Designing a minibinder against a periplasmic copper-binding protein

The target is a periplasmic copper-binding protein from Halogeometricum, possibly a single domain of it: MASRRVPDDGRITEPGEYVLTGDRGIRGASPPSDAMIRIVSDGVTLDGRGHAVVGNGISDTTAIAADGESVLSDVVVENVAVEAWEVGLSLQSVDRATIRGVEATGNSYGLLLEGVAAPRLTNCAIRENLVGVSVDAASPPASAFDPRRDNDVSNNRLADVHREDDC

The starting binder is: MSEREILEEVLENLKKKKAKIDELEENGADPEEIEKLKKKMERRLEGFLKIMKKRNFDPDIIEEYYEKMLKILES

Co-folded model of the target and the binder:
Amino acid sequence: MASRRVPDDGRITEPGEYVLTGDRGIRGASPPSDAMIRIVSDGVTLDGRGHAVVGNGISDTTAIAADGESVLSDVVVENVAVEAWEVGLSLQSVDRATIRGVEATGNSYGLLLEGVAAPRLTNCAIRENLVGVSVDAASPPASAFDPRRDNDVSNNRLADVHREDDC
Amino acid sequence: MSEREILEEVLENLKKKKAKIDELEENGADPEEIEKLKKKMERRLEGFLKIMKKRNFDPDIIEEYYEKMLKILES
Repeated sequence: MASRRVPDDGRITEPGEYVLTGDRGIRGASPPSDAMIRIVSDGVTLDGRGHAVVGNGISDTTAIAADGESVLSDVVVENVAVEAWEVGLSLQSVDRATIRGVEATGNSYGLLLEGVAAPRLTNCAIRENLVGVSVDAASPPASAFDPRRDNDVSNNRLADVHREDDC
Repeated sequence: MSEREILEEVLENLKKKKAKIDELEENGADPEEIEKLKKKMERRLEGFLKIMKKRNFDPDIIEEYYEKMLKILES
């Protein structure tokens, strides 16, 4: 299947492989209050091709979000950097999420997982965020999913990994 | 980075989020979207405070900054 360019408005509404053809920043896609790139379909592969999605330092914004009206399945996010957002990569109600080769730096949350089933996180570098990886109680427990396995999750100011059910 | 520096960062981020929401509201953004943003802002703040308590930040310092954060939310 031929790859498609991520749309200018950042909304991915159909299954397929999508690529970035250059860096994206807030000035280039001025969404009022939401994600720079938003995946709202099953069966999406987003391949950043080594490009970066760069925020403005701390607004209430997200670089890449995957969430829909119902559970999304088979979502892949790979080979992309997310820098200087409130949330670098946000996954909500996703089954079989694959996250590989993602670099998250300078965010409040590097990676935020809410109700994610069967996540696979590999070859990611999640560093210098306030919270590196946050995993809610509806996502798999530590015995089934450890973000530090096969990844560099380090030097995050408040926590490298936070799990809501640990309080 | 000290506990106060982390709390200052969270406070400054809260100020920026509130200012953006106020700007959108003044410019006529959808009230349902505004409410969604306000709830997200509050949820994120609660999350950071829970993490700080779990990491044993000094409760007196947390309380000091929480009072500042409430003023932002109420403005």

Every structure and binding effect described here is predicted by computation, and none is measured.

1. How would swapping the binder's Val10 to Leu, Arg55 to Phe and Phe57 to Ser change the predicted interaction with the target? Result: It would weaken it greatly. Phe57, in a loop, originally rests against the target's Leu158, while Val10 and Arg55 make only glancing contacts. The mutant cannot be placed reliably. Losing a hydrophobic partner for Leu158 may matter, but the three swaps cannot be separated.

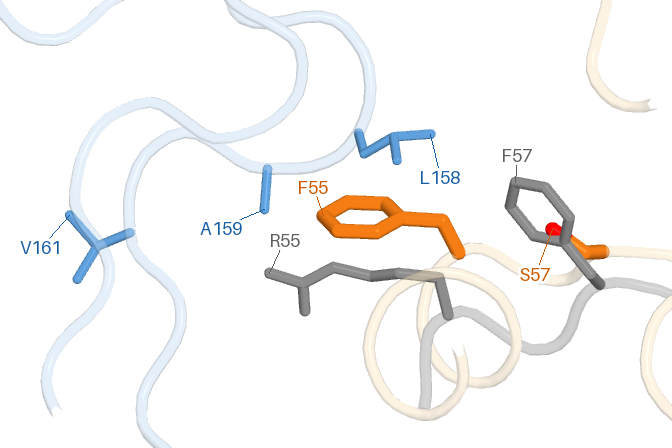
Arg55 to Phe and Phe57 to Ser near the target's Leu158, Ala159 and Val161, with old side chains gray, new ones orange and target residues blue. In every panel, a dashed line is a polar contact in that particular model; some don't hold up in repeat predictions, and the text doesn't count them.

2. Up, down, or flat: predicted binding after Leu24 to Met and Phe48 to Trp? Result: Down. Leu24, in helix 1, only grazes the target, whereas Phe48, in helix 2, lies against the target's Tyr109, Leu130 and Val131. The mutant has no dependable docking position. Tryptophan's double ring may be too large for this patch.

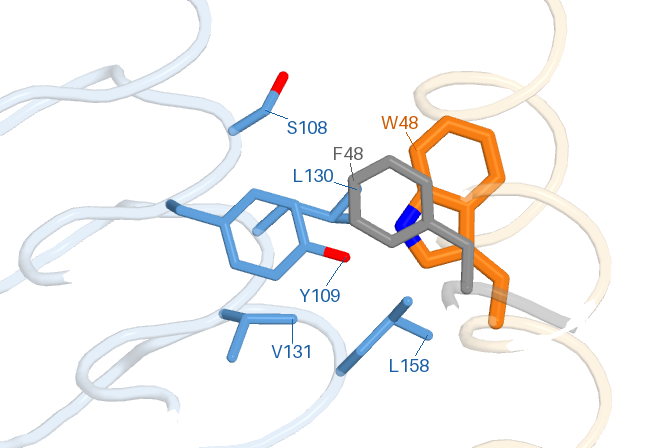
Phe48 to Trp beside the target's Tyr109, Leu130 and Val131.

3. Would Glu9 to Asn and Val10 to Ile, both in helix 1, be a predicted gain or loss for binding? Result: A loss. Glu9 forms a salt bridge with the target's Arg157, which neutral asparagine cannot replace, and Val10 brushes the target's Leu130. The mutant's placement is uncertain, so the missing charge is only a plausible cause.

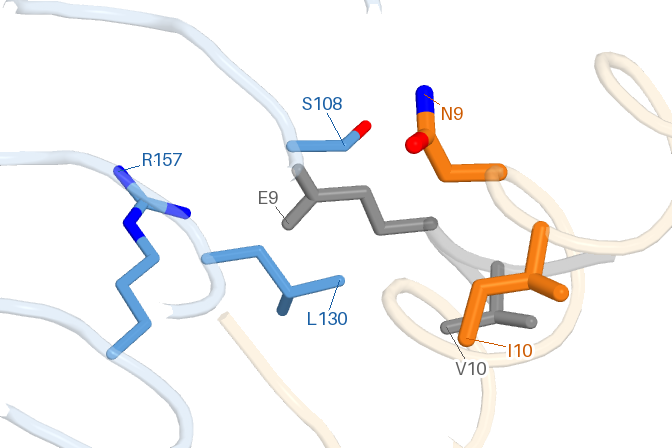
Glu9 to Asn and Val10 to Ile near the target's Leu130 and Arg157.

4. How would Glu33 to Asn and Leu37 to Val, in helix 2, change the modelled interaction? Result: It likely wouldn't change it. Both original residues touch the target's Ser33, Glu33 only faintly. Asn33 makes no lasting contact and Val37 skims the target's Asp60, suggesting that the Ser33 contacts contribute little. The starting binder remains the best design so far.

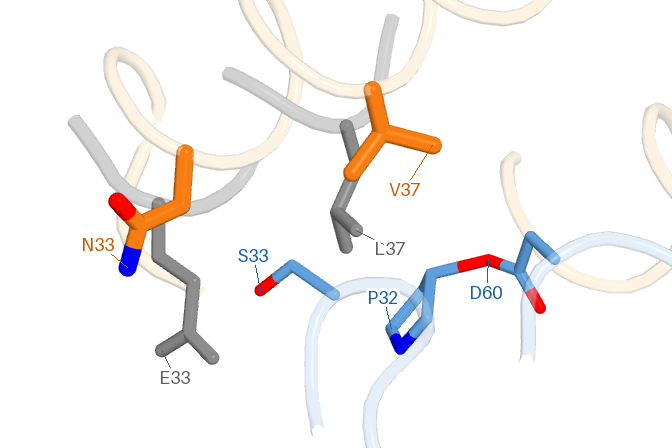
Glu33 to Asn and Leu37 to Val near the target's Pro32, Ser33 and Asp60.

5. Up, down, or flat: computed binding after Lys17 to Asn and Ile51 to Ser? Result: Far down. Lys17, in helix 1, pairs with the target's Glu86 and lies along its Asp60. Ile51, in helix 2, meets the target's Leu158 and His162. No trustworthy complex emerges, perhaps because a charge and a nonpolar surface disappear together.

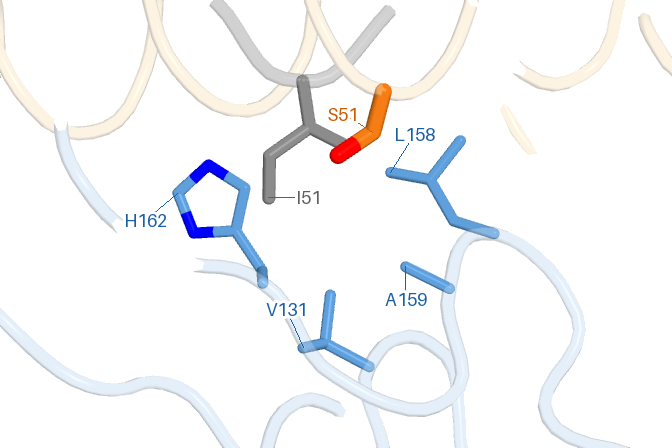
Ile51 to Ser beside the target's Leu158 and His162.

6. Would Asn13 to Tyr, in helix 1, with Phe48 to Ile be a gain or a loss in the prediction? Result: Neither one. Asn13 hardly reaches the target, but Tyr13 hydrogen-bonds to the target's Glu86 and leans on its Ser108. Ile48 trades the target's Tyr109, Leu130 and Val131 for Leu158, which the binder's Met52 and Phe57 release. These changes may cancel, and neither swap is kept.

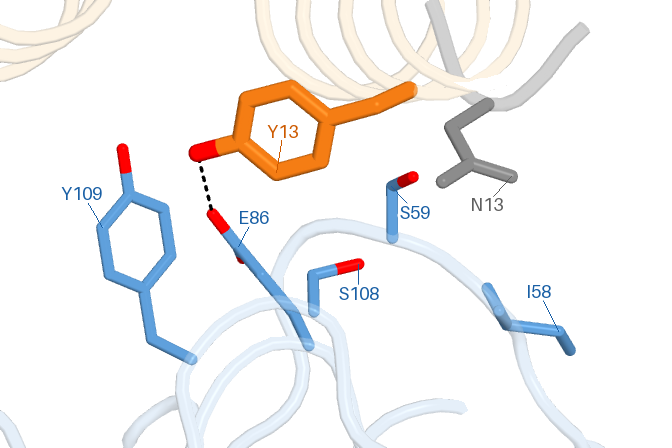
Asn13 to Tyr near the target's Glu86, Ser108 and Tyr109.

7. How would Arg44 to Lys and Phe48 to Trp, one turn apart in helix 2, alter the predicted interaction? Result: It would weaken it. Arg44 forms a salt bridge with the target's Glu86 and, like Phe48, touches its Tyr109. The mutant finds no convincing fit. Lysine keeps the charge but lacks arginine's broad, flat tip; still, Trp48 recurs from mutant 2 and could be responsible alone.

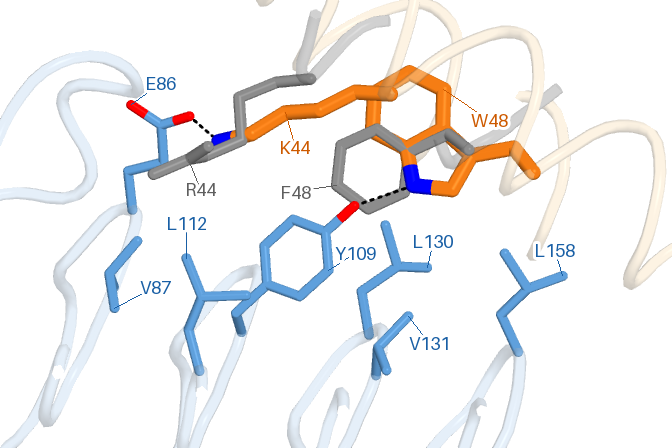
Arg44 to Lys and Phe48 to Trp near the target's Glu86, Tyr109 and Leu130.

8. Up, down, or flat: expected binding after Met1 to Phe and Arg55 to Gln? Result: Up, making this the best design so far. At the binder's N-terminus, Phe1 meets the target's Arg157 as methionine does. Gln55, in helix 2, remains in light contact with the target's Leu158 and Ala159. The binder's Ile6 gains contact with Leu158, while Lys17 sits less snugly against the target's Glu86. These small shifts do not clearly explain the improvement.

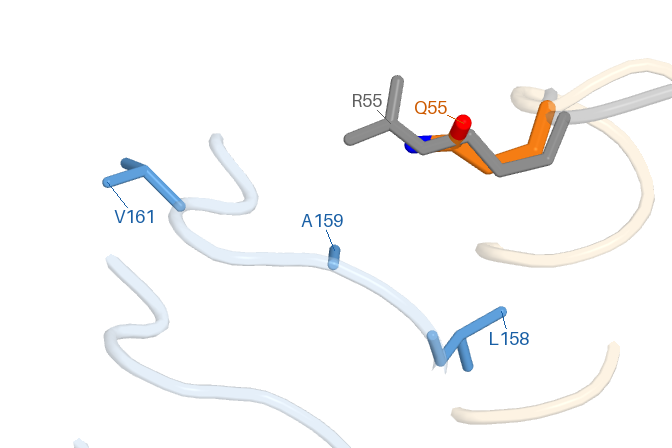
Arg55 to Gln near the target's Leu158, Ala159 and Val161.

9. Would Val10 to Leu, Lys20 to Arg and Ile51 to Leu be a modelled gain or loss? Result: A loss. Leu10 and Leu51 retain their predecessors' partners. In helix 1, Arg20 replaces lysine's hydrogen bond to the target's Ser30 with bonds to the backbone of Ser30 and Pro31. Elsewhere, the binder's Lys54 loses its hydrogen bond to the target's Arg163 backbone, and Glu9 loosens against its Arg157. Even conservative swaps can apparently disturb other contacts.

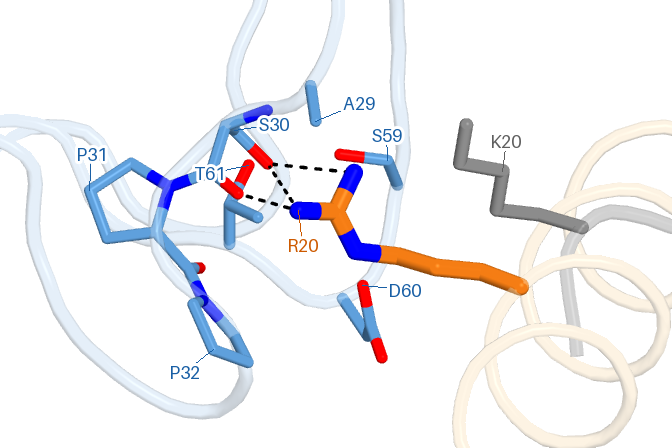
Lys20 to Arg beside the target's Ser30, Pro31 and Asp60.

10. How would Glu9 to Leu and Lys40 to Tyr change the computed interaction? Result: It would weaken it sharply. Leu9 abandons the salt bridge with the target's Arg157 and turns to its Leu130. In helix 2, Lys40 lies against the target's Asp60, whereas Tyr40 only skirts Asp60, Glu86 and Val87. The binder's Arg44 also loses its bridge to Glu86. Lost charge pairing is the likely cost.

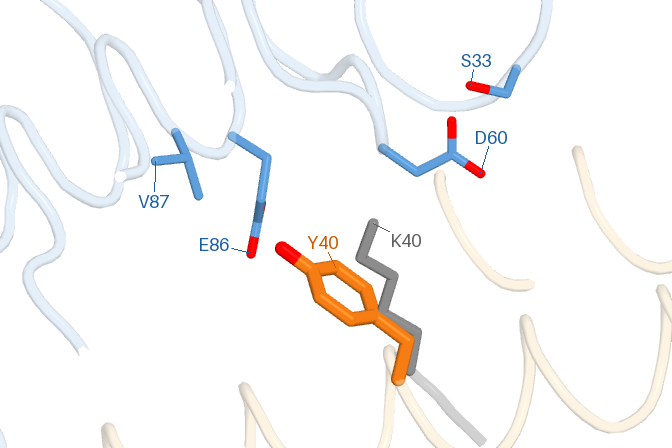
Lys40 to Tyr near the target's Asp60, Glu86 and Val87.

11. Up, down, or flat: predicted binding after Ile6 to Val, Glu23 to Gln and Phe48 to Tyr? Result: Up, and all three swaps carry forward. In helix 1, Val6 adds the target's Arg157 to isoleucine's contact with Leu158, while position 23 stays clear of the target. Tyr48 keeps the target's Tyr109 and Leu130 but releases Val131. Its hydroxyl may suit the polar rim of that patch, though no swap can be credited individually.

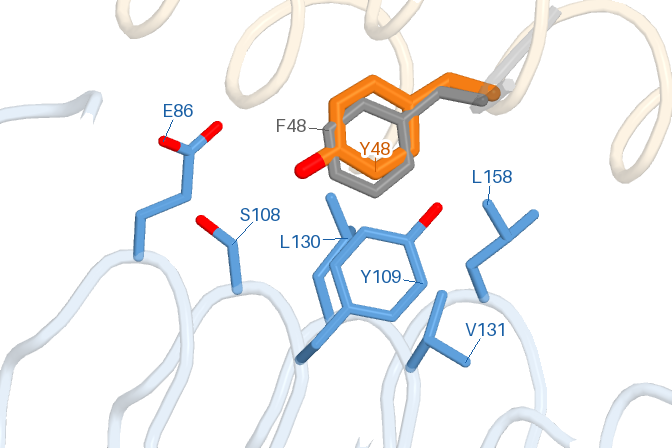
Phe48 to Tyr among the target's Glu86, Tyr109, Leu130 and Val131.

12. Would Tyr48 to Phe, Ile51 to Met and Gln55 to Trp, all in helix 2, be an expected gain or loss? Result: A large loss. Beforehand, Tyr48 meets the target's Tyr109 and Leu130, Ile51 its Leu158 and His162, and Gln55 just reaches its Leu158 and Ala159. Afterwards, no binding position is credible. As in mutant 1, an aromatic ring at position 55 may be poorly accommodated.

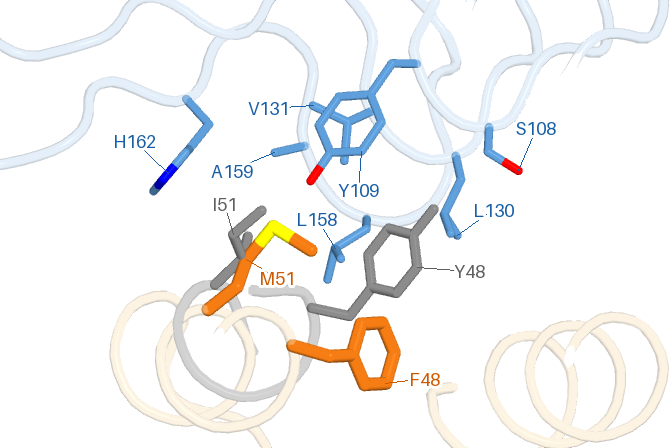
Tyr48 to Phe and Ile51 to Met, laid onto the earlier design's pose, near the target's Tyr109, Leu130, Leu158 and His162.

13. How would Lys20 to Tyr, Ile51 to Thr and Met52 to Ala change the modelled interaction? Result: It would strengthen it, giving a new best design so far. Tyr20 settles against the target's Ser59, replacing lysine's faint contacts. Thr51 keeps the target's Leu158 and His162 and adds a hydrogen bond to His162; unlike serine, it offers a methyl group alongside its hydroxyl. Ala52 largely withdraws from Leu158. Smaller side chains may let helix 2 approach, since the binder's Lys54 and Gln55 now rest on the target's His162 and Ala159, respectively.

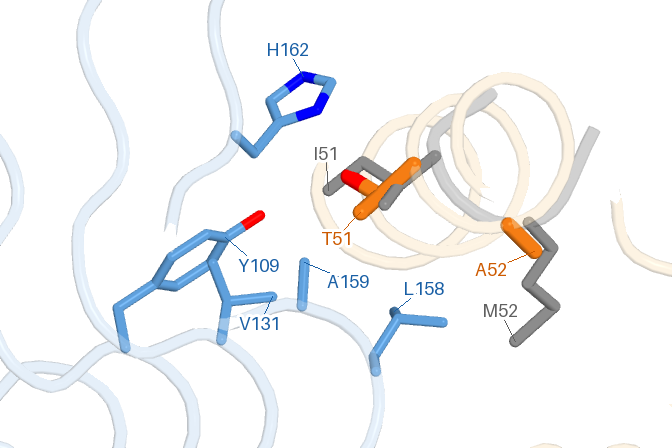
Ile51 to Thr and Met52 to Ala near the target's Leu158, Ala159 and His162.

14. Up, down, or flat: computed binding after Val6 to Ala and Lys17 to Ala? Result: Down. Ala6 still touches the target's Arg157 and Leu158, though with less surface than valine. Ala17 loses the salt bridge to the target's Glu86 and makes no persistent contact, which seems the likelier cause.

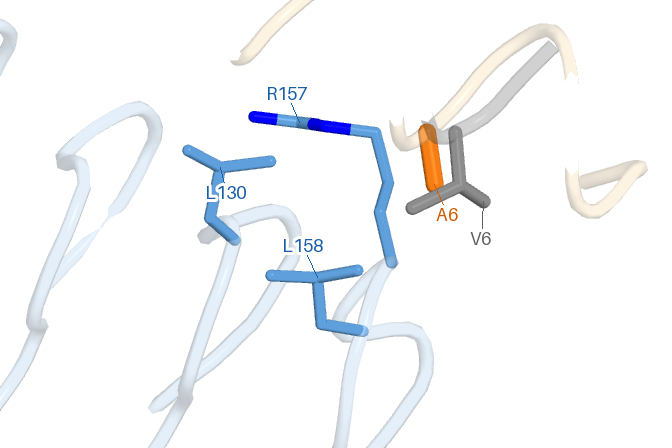
Val6 to Ala near the target's Leu130, Arg157 and Leu158.

15. Would Lys17 to Phe and Tyr20 to Phe be a predicted gain or loss? Result: A loss. Phe17 exchanges the salt bridge with the target's Glu86 for contact with its Asp60, and Phe20 moves from the target's Ser59 to Pro31 and Asp60. Nonpolar rings probably suit this acidic surface poorly, and a new hydrogen bond from the binder's Asn13 to the target's Ser108 does not compensate.

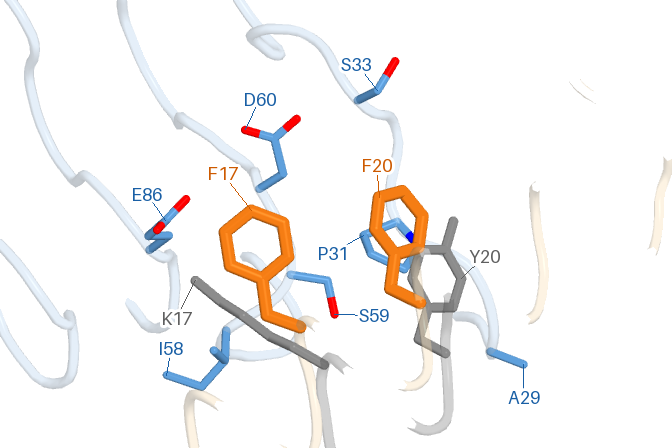
Lys17 to Phe and Tyr20 to Phe near the target's Pro31, Ser59, Asp60 and Glu86.

16. How would Arg44 to Leu, Tyr48 to His and Ala52 to Leu affect the expected interaction? Result: It would weaken it severely. In the best design so far, Arg44 forms a salt bridge with the target's Glu86, and Tyr48 hydrogen-bonds to it while covering Ser108, Tyr109, Leu130 and Leu158. Ala52 only brushes the target's Leu158. The mutant cannot be docked with any certainty, plausibly because two central contacts are disrupted at once.

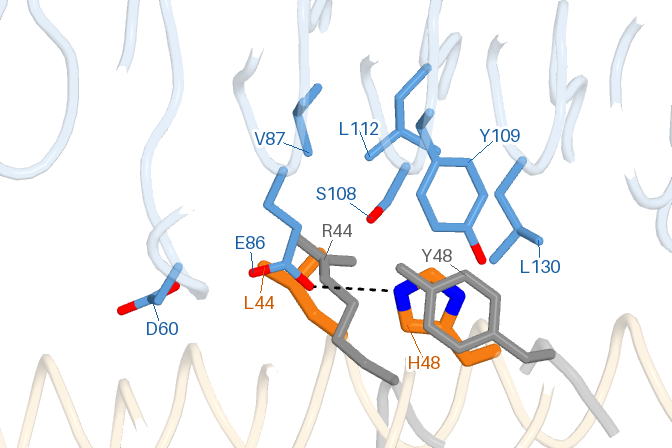
Arg44 to Leu and Tyr48 to His near the target's Glu86, Tyr109 and Leu130.

17. Up, down, or flat: modelled binding after Phe1 to Pro and Leu37 to Lys? Result: Up, and both swaps are kept. Pro1 preserves the contact with the target's Arg157. Leu37 has no stable partner by this stage, whereas Lys37 forms a salt bridge with the target's Asp60. That added charge pair is the more evident explanation.

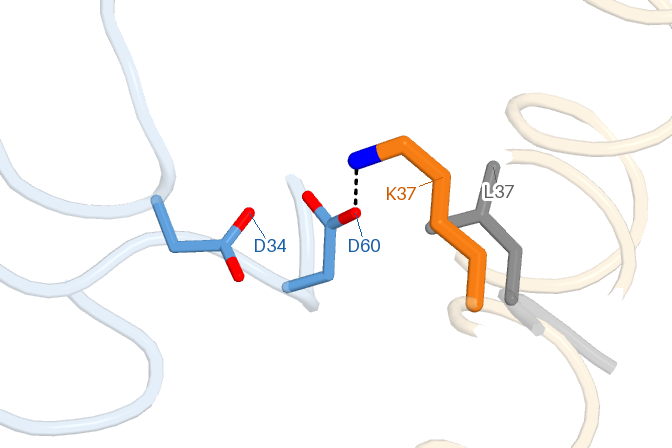
Leu37 to Lys near the target's Asp34 and Asp60.

18. Would Asn13 to Ile and Lys17 to Arg be a computed gain or loss? Result: A gain, and both carry forward. Ile13 lightly touches the target's Ser108, as asparagine does, and also its Leu130. Arg17 keeps the bridge to the target's Glu86, lies along Ser59 and Asp60, and hydrogen-bonds to the backbone of Ile58 and Ser59. Its several donor groups probably let it hold both acid and backbone. The binder's Lys40 also gains a bridge to Glu86.

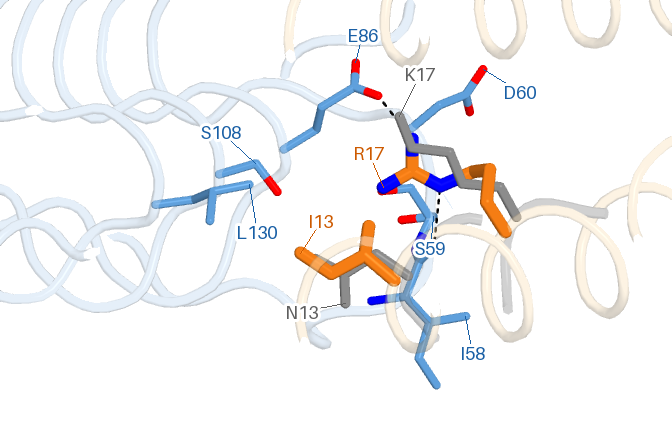
Asn13 to Ile and Lys17 to Arg near the target's Ile58, Ser59, Asp60, Glu86 and Leu130.

Mutant 18 is the best design overall, with a confidently modelled interface and far better predicted binding than the start. Its sequence is: PSEREVLEEVLEILKKRKAYIDQLEENGADPEEIEKKKKKMERRLEGYLKTAKKQNFDPDIIEEYYEKMLKILES

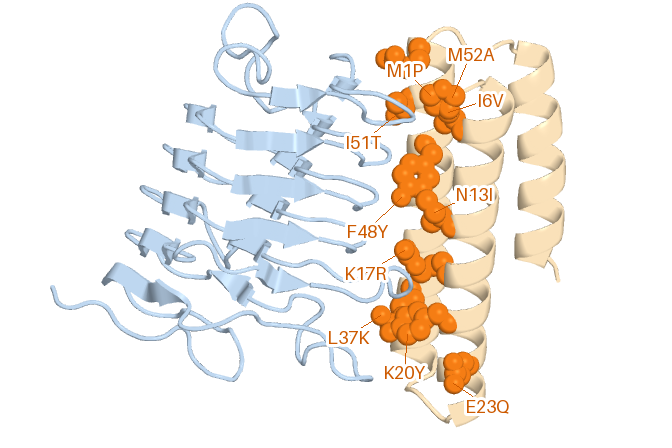
The final complex, with the target pale blue, the binder pale orange and side chains that differ from the start as orange spheres.

What does this target want from a binder? The predictions favor positive side chains around its Asp60 and Glu86, supplied by the binder's Arg17, Lys37, Lys40 and Arg44, with Tyr20 against the neighboring target loop at Ile58 and Ser59. They also favor the binder's Glu9 opposite the target's Arg157, and Lys54 reaching its Arg163 backbone and Asp165.

Between these charges, the predictions favor moderately sized side chains over the target's Tyr109, Leu130 and Leu158: the binder's Val6, Val10, Tyr48 and Phe57. Nearby, they favor the small, hydrogen-bonding Thr51 against the target's His162, alongside the binder's Ala52 and Gln55.

They disfavor removing the charge at binder positions 9, 17, 40 or 44, enlarging Val10, placing tryptophan at 48 or putting an aromatic ring at 55. Every mutant combines several swaps, so each of these preferences remains an inference.